The target is an XRE family transcriptional regulator from Priestia.

Target sequence: MLWQEKAKTKLGKFLHKYDIPQSELHKWTNKYVSQTMISRMCVEKEYTPTTDKVNAILKALRKYVDNDVTYEDFWM

Starting antibody Fv, numbered sequentially along each chain: VH: EVQLQQSGAELVRPGALVKLSCKASGFTITKHRIHWVKQRPEQGLEWIGWIFPSNGHTIYDPRFRGKASITADTSSNTAYLQLSSLTSEDAAVYYCATNRKGSVLSLAYWGQGTTLTVSA VL: DIQMTQSPSSLFASLGGKVTITCKASQDINDFVAWFQHKPGKGPRLLIHYNSELAPGIPSRFSGSGSGRDYSFSISNLEPEDIATYYCLQFHDPPTFGGGTKLEIK

Plausible as they may look, the structures and binding effects below are all computed predictions, not measurements.

## Round 1: heavy 31, 52, 104 and light 91

For the variant with heavy p.Lys31Arg, p.Phe52Ile and p.Val104Ile plus light p.Phe91Met, predicted affinity falls relative to the parent (the best design so far, here the starting one). In CDR-H1, Lys31 forms a salt bridge with target Asp19, whereas Arg rests against target Lys17 instead. In CDR-H2, Ile52 keeps the contact with target Val65 but loses the one Phe makes with target Tyr18. Heavy 104 still meets target Trp28, and light 91 still only grazes target Tyr64. The lost salt bridge and aromatic contact are both plausible causes.

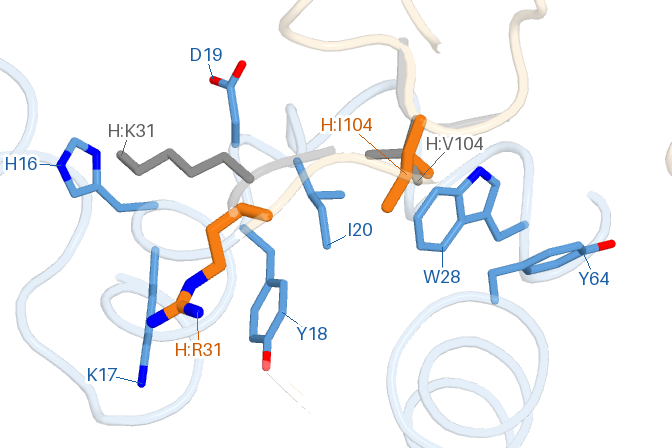
Heavy p.Lys31Arg and p.Val104Ile near target Lys17, Asp19 and Trp28, with old side chains gray, new ones orange and target residues blue. These views use one predicted model apiece and draw its polar contacts as dashes; the text counts only contacts that most of the models share.

## Round 2: heavy 101

Let's talk about heavy p.Lys101Asn. It is predicted to hurt binding badly. This CDR-H3 lysine only brushes target Asp19, yet the Asn variant has no reliable pose. The charge or the loop's shape may matter, but so faint a contact doesn't explain the loss.

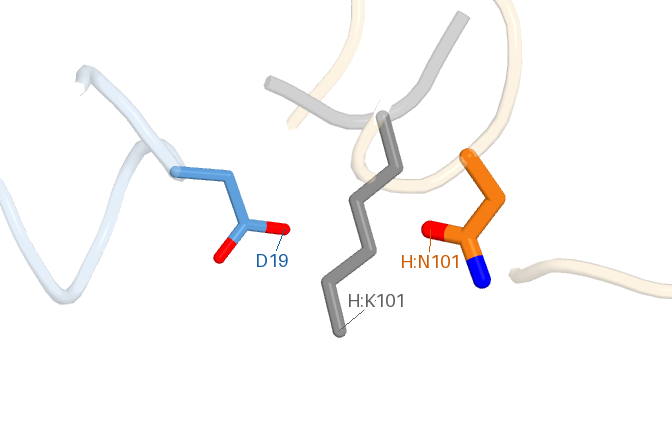
Heavy p.Lys101Asn laid onto the parent's pose, beside target Asp19.

## Round 3: heavy 105

Heavy p.Leu105Tyr, compared with the parent, produces much looser predicted binding. Leu105 in CDR-H3 lies against target Trp28 and Tyr64, both on helices. With Tyr, the complex cannot be modelled with confidence. I suspect this aromatic patch suits leucine's shape and has little room for another ring.

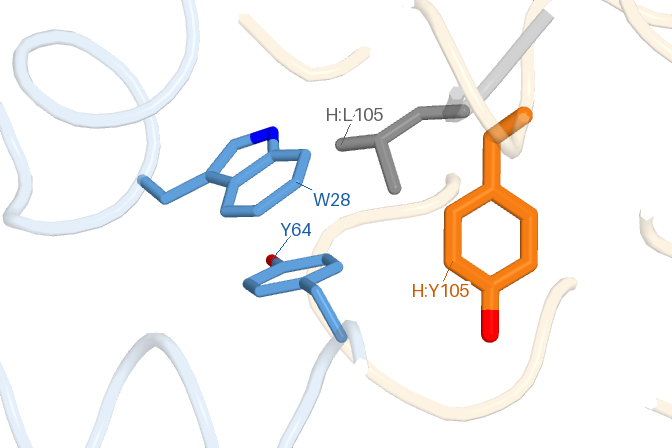
Heavy p.Leu105Tyr with target Trp28 and Tyr64.

## Round 4: heavy 57

Here's my read on heavy p.His57Arg: probably a gain in predicted affinity. His57 in CDR-H2 sits against the target's loop residues Asp66 and Asn67. Arg keeps the Asn67 contact and hydrogen-bonds to the backbone of target Arg62 and Lys63. Carbonyls exposed near a helix end are good partners for a long, positive donor, which may explain the gain. Elsewhere, light Tyr50 gains hydrogen bonds to target Glu24 and Trp28, while heavy Lys31 stops packing against target Asp19. This variant becomes the parent.

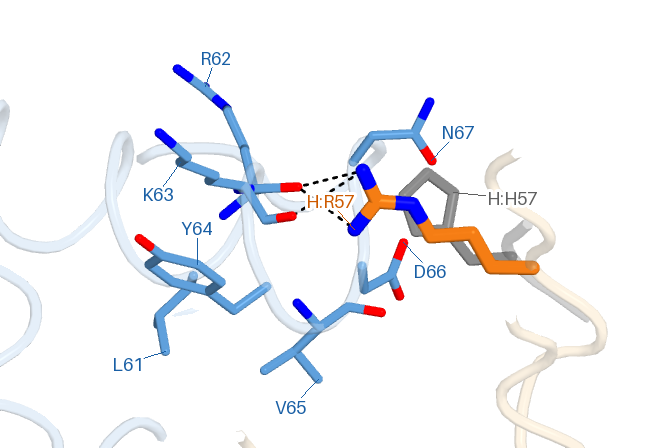
Heavy p.His57Arg with target residues Leu61 through Asn67.

## Round 5: light 91

The binder bearing light p.Phe91Leu is predicted to engage the target far less tightly than the parent does. Both residues hardly reach target Tyr64, so direct contact doesn't account for it. Among other shifts, heavy Leu105 loses target Trp28 and light Tyr50 loses its hydrogen bond to target Glu24. Perhaps this CDR-L3 ring supports the neighboring loops.

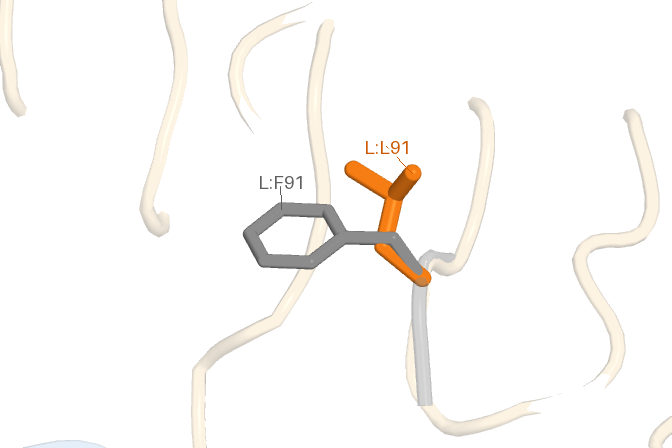
Light p.Phe91Leu, with no target residue close enough to be drawn.

## Round 6: heavy 32, 54 and light 32, 92

With heavy p.His32Arg and p.Ser54Val plus light p.Phe32Lys and p.His92Asp, predicted affinity rises. Heavy 32 has no stable target contact either way. Heavy Val54 packs against target Tyr18, which Ser only skims.

In CDR-L1, Phe32 lies against target Lys27 and Trp28. Lys instead hydrogen-bonds to target Asn30, Tyr64 and the Trp28 backbone, though it sits near the like charge of target Lys63. In CDR-L3, Asp92 keeps the hydrogen bond His makes to target Tyr64, adds backbone hydrogen bonds to Lys63 and Tyr64, and forms a salt bridge with Lys63. That acid may offset the repulsion, but no single substitution can claim the gain. Light Tyr50 loses its contacts with target Glu24 and Trp28. All four substitutions carry forward.

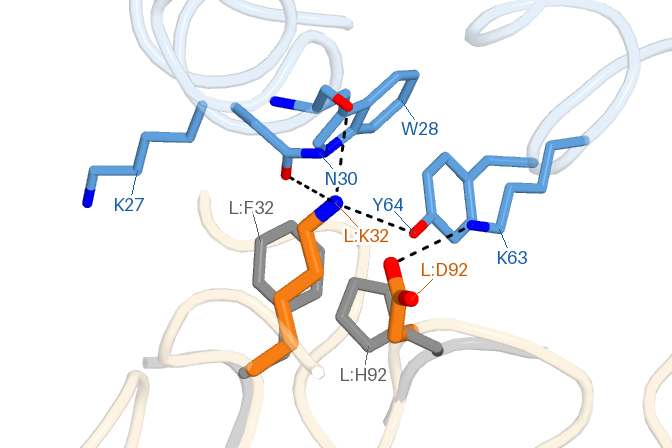
Light p.Phe32Lys and p.His92Asp with target Lys27, Trp28, Asn30, Lys63 and Tyr64.

## Round 7: heavy 52, 105 and light 50, 92

Next come heavy p.Phe52Leu and p.Leu105Gly with light p.Tyr50His and p.Asp92Glu. Together they severely hurt predicted binding, leaving no dependable pose. Gly removes the side chain that meets target Trp28 and Tyr64. Smaller residues replace the rings against target Tyr18 and Val65 (heavy 52) and Lys27 (light 50), and Glu lengthens the acid paired with target Lys63. Any of these could contribute.

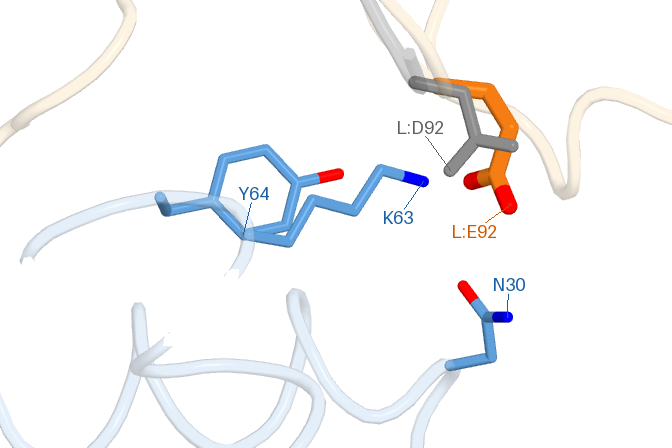
Light p.Asp92Glu with target Asn30, Lys63 and Tyr64.

## Round 8: heavy 52

Heavy p.Phe52Trp gives predicted binding roughly equivalent to the parent's. Trp keeps Phe's packing against target Tyr18 and Val65 and adds a hydrogen bond to the target Tyr64 backbone. Heavy Arg57 gains salt bridges with target Asp66 and Asp68, but it and heavy Asn55 lose backbone bonds to target Arg62 and Val65, respectively. The trades seem to cancel, and Phe stays.

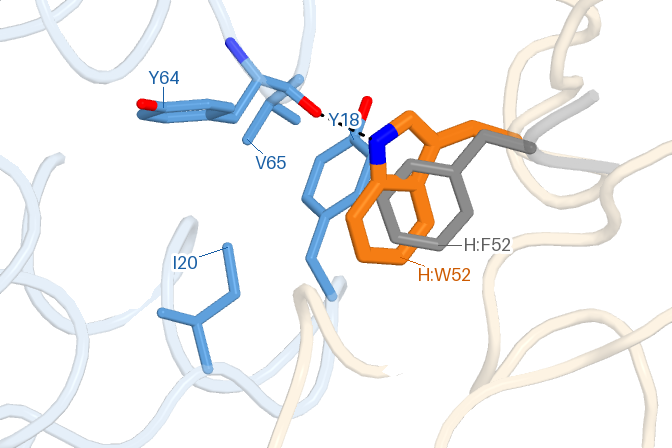
Heavy p.Phe52Trp with target Tyr18, Ile20, Tyr64 and Val65.

## Round 9: heavy 54, 57 and light 32, 92

My read on heavy p.Val54Ser and p.Arg57Tyr with light p.Lys32Leu and p.Asp92His: probably a loss in predicted affinity. Ser54 still touches target Tyr18, and Tyr57, like Arg, bonds to the target backbone around Arg62 and packs along Val65 to Asn67. The light chain gives up more: Leu32 makes none of Lys's hydrogen bonds, and His92 keeps the backbone bonds but loses the salt bridge to target Lys63. I suspect the light chain, though this combination can't establish that.

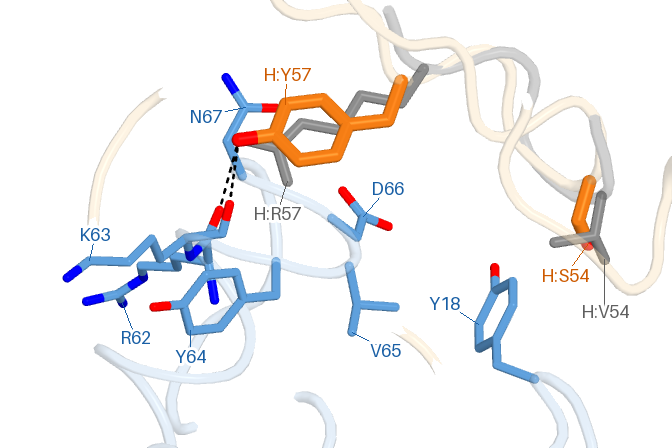
Heavy p.Arg57Tyr and p.Val54Ser with target Tyr18 and Arg62 through Asn67.

## Round 10: heavy 52, 105 and light 32, 92

The binder carrying heavy p.Phe52Leu and p.Leu105Tyr with light p.Lys32Ser and p.Asp92Gln is expected to engage the target much less tightly than the parent. No trustworthy pose emerges. Gln removes the charge facing target Lys63, Ser shortens the reach toward target Asn30, and Leu removes the ring against target Tyr18. Since p.Leu105Tyr alone has a similar effect in round 3, it may be sufficient here.

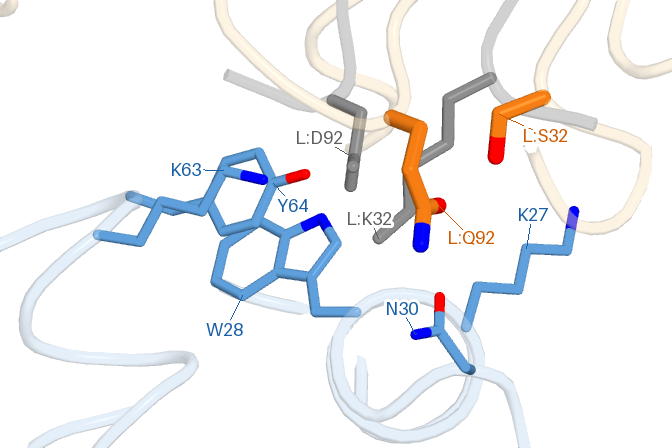
Light p.Asp92Gln and p.Lys32Ser with target Lys27, Trp28, Asn30, Lys63 and Tyr64.

## Round 11: heavy 50, 104 and light 53, 91

For heavy p.Trp50Tyr and p.Val104Ile combined with light p.Glu53Leu and p.Phe91Asn, computed affinity falls. Tyr50 scarcely reaches target Tyr64, which Trp packs against. Ile104 keeps target Trp28 but loses Val's contact with Ile20 and backbone bond to Glu24. In CDR-L2, Leu53 cannot replace Glu's salt bridge to target Lys27, while light 91 stays marginal to the interface. The blame can't be divided among these.

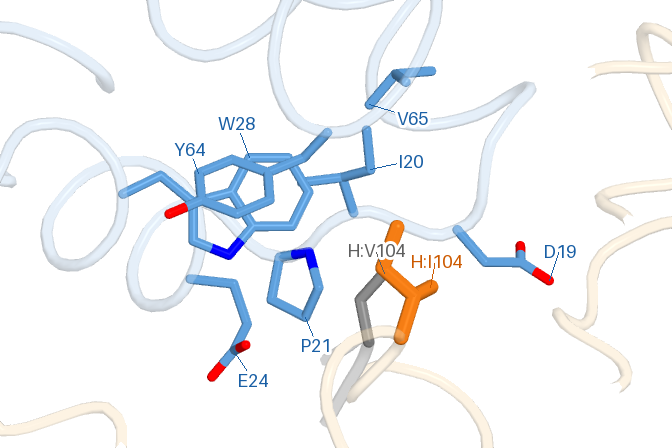
Heavy p.Val104Ile with target residues including Ile20, Glu24 and Trp28.

## Round 12: light 32

Now consider light p.Lys32Met. It leaves predicted binding about unchanged. Met trades Lys's hydrogen bonds to target Trp28, Asn30 and Tyr64 for packing against Tyr64, and light Asp92 loses its backbone bonds. Removing the positive charge near target Lys63 may compensate. Lys stays, although its hydrogen bonds appear replaceable.

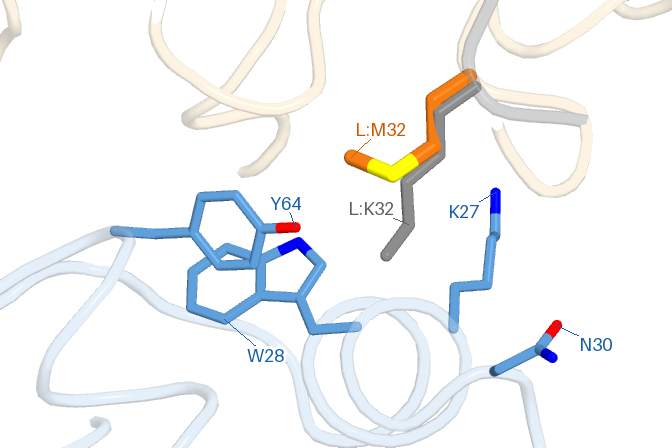
Light p.Lys32Met with target Lys27, Trp28, Asn30 and Tyr64.

## Round 13: heavy 55 and light 50, 91, 92

Heavy p.Asn55Tyr with light p.Tyr50Arg, p.Phe91Tyr and p.Asp92Pro produces far looser predicted binding, with no convincing pose. In the parent, heavy Asn55 hydrogen-bonds to target Tyr18 and the Val65 backbone, where a ring may not fit. Arg50 would bring positive charge toward target Lys27, Pro92 removes both an acid and a backbone NH, and Tyr91 adds a hydroxyl at a sensitive position. Each is a possible cause.

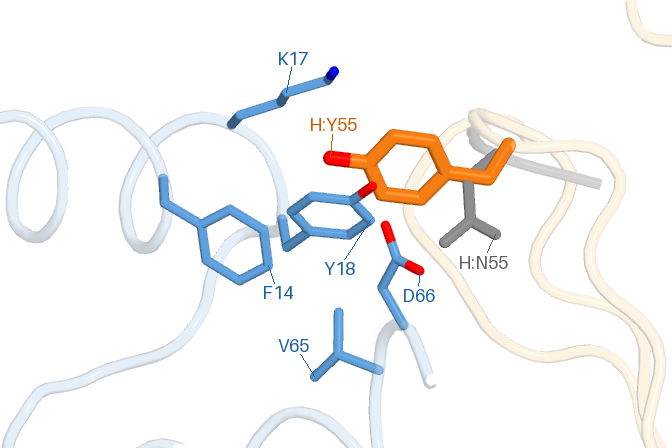
Heavy p.Asn55Tyr laid onto the parent's pose, near target Lys17, Tyr18, Val65 and Asp66.

## Round 14: heavy 105

Here's how I read heavy p.Leu105Ile: a likely drop in predicted affinity. Ile touches target Trp28 and Tyr64 just as Leu does, so those contacts alone don't explain it. Branching closer to the backbone may alter the fit, and light Asp92 does lose a hydrogen bond to target Tyr64.

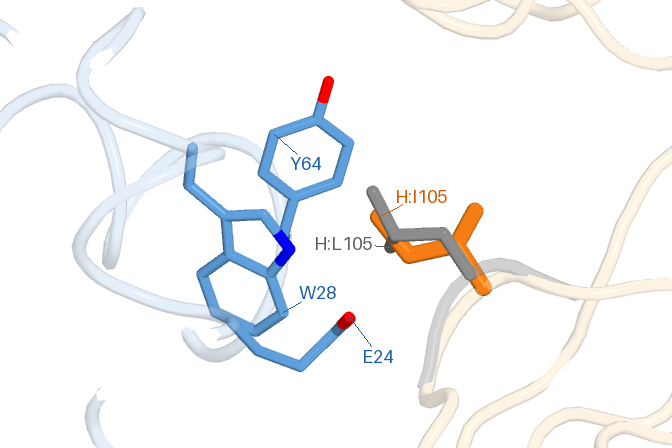
Heavy p.Leu105Ile with target Glu24, Trp28 and Tyr64.

## Round 15: light 30

The binder with light p.Asn30Gly is modelled to engage the target about as tightly as the parent does. This CDR-L1 asparagine rests against the target's own Asn30, a loop residue that Gly hardly reaches. Nearby, light Lys32 exchanges some hydrogen bonding for packing against target Tyr64. The Asn contact seems dispensable, but the parent is kept.

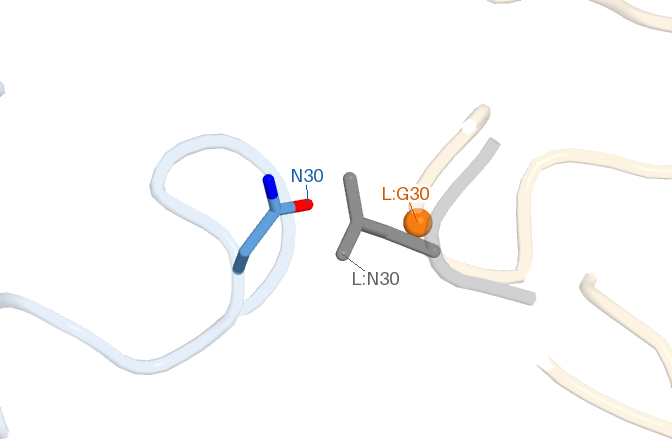
Light p.Asn30Gly beside target Asn30.

## Round 16: heavy 105

For the heavy p.Leu105Glu variant, predicted affinity falls sharply. Glu still touches target Tyr64 but replaces Leu's packing against target Trp28 with a hydrogen bond. That probably doesn't repay the cost of taking a charge out of water and placing it against aromatic rings.

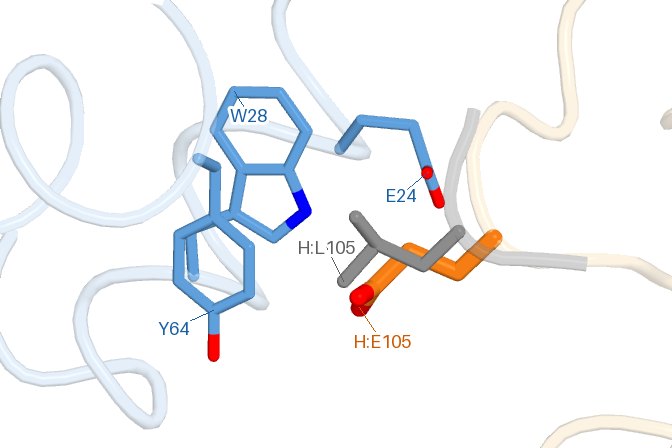
Heavy p.Leu105Glu with target Glu24, Trp28 and Tyr64.

## Round 17: heavy 104

Let's look at heavy p.Val104Pro. It is predicted to help binding. Val packs against target Ile20 and Trp28 and makes a backbone hydrogen bond to Glu24. Pro gives up that bond and Ile20, and nestles against target Pro21, Glu24 and Trp28. Light Tyr50 regains its hydrogen bonds to target Glu24 and Trp28, while heavy Phe52 loses target Val65. The compact ring may fit this surface better and stiffen CDR-H3. This variant becomes the parent.

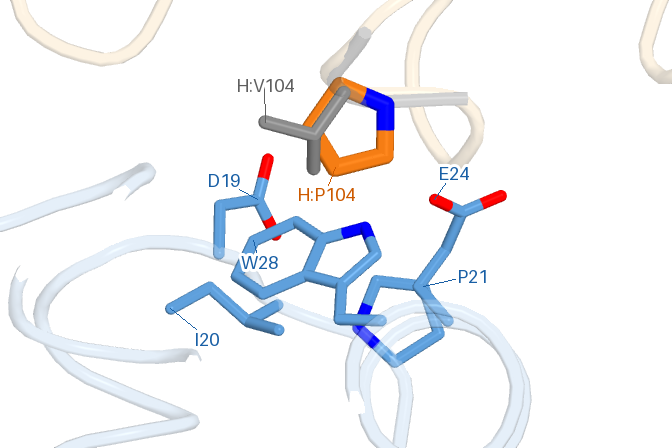
Heavy p.Val104Pro with target Asp19, Ile20, Pro21, Glu24 and Trp28.

## Round 18: light 32

Light p.Lys32Tyr, compared with the parent, produces looser predicted binding. Tyr hydrogen-bonds to the backbone of target Lys27 and Trp28 and packs against Tyr64, but lacks Lys's bonds to Asn30 and Tyr64. Light Tyr50 also loses its contacts with target Glu24 and Trp28. Since Met is tolerated in round 12, I suspect the rigid ring's bulk more than the missing charge.

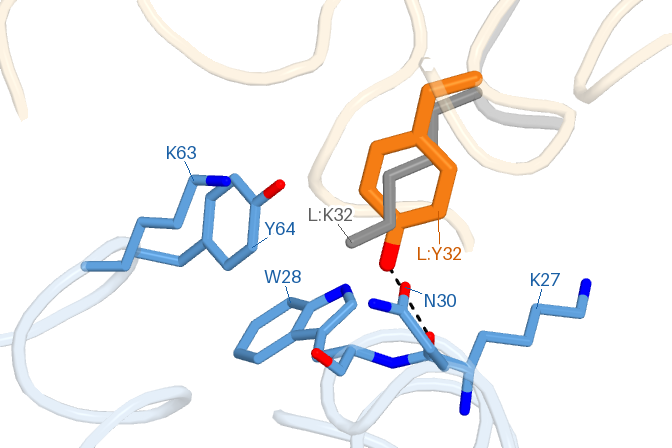
Light p.Lys32Tyr with target Lys27, Trp28, Asn30, Lys63 and Tyr64.

## The resulting design

The best design is the round 17 variant, with heavy p.His32Arg, p.Ser54Val, p.His57Arg and p.Val104Pro and light p.Phe32Lys and p.His92Asp. It is predicted to bind far better than the starting design, with a confidently modelled interface.

Final sequence: VH: EVQLQQSGAELVRPGALVKLSCKASGFTITKRRIHWVKQRPEQGLEWIGWIFPVNGRTIYDPRFRGKASITADTSSNTAYLQLSSLTSEDAAVYYCATNRKGSPLSLAYWGQGTTLTVSA VL: DIQMTQSPSSLFASLGGKVTITCKASQDINDKVAWFQHKPGKGPRLLIHYNSELAPGIPSRFSGSGSGRDYSFSISNLEPEDIATYYCLQFDDPPTFGGGTKLEIK

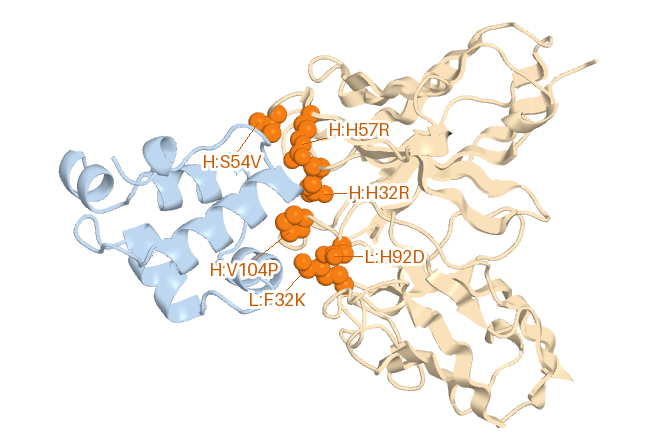
The whole final complex, with the target pale blue, the binder pale orange and side chains that differ from the start shown as orange spheres.

## What this target wants

The predictions favor closely fitting nonpolar residues against target Trp28 and Tyr64: Leu at heavy 105, with Pro at heavy 104 extending the contact to target Pro21 and Glu24. Tyr, Glu and even Ile are disfavored at heavy 105. Around target Tyr18, the preferred designs have an aromatic at heavy 52, flanked by Val54 and Asn55.

At the polar edges, the predictions favor Arg at heavy 57, reaching the backbone of target Arg62 and Lys63. The best design also pairs light Asp92 with target Lys63, light Glu53 with target Lys27, and light Tyr50 with target Glu24 and Trp28, though none of these is tested alone. Light 32 appears to suit a long, flexible side chain such as Lys or Met better than Tyr, and light 30 tolerates Gly.

Avoid treating a faint contact as a free position: single substitutions at heavy Lys101 and light Phe91 carry large predicted losses. Nor does a new hydrogen bond guarantee a predicted gain, particularly when it replaces packing against target Trp28.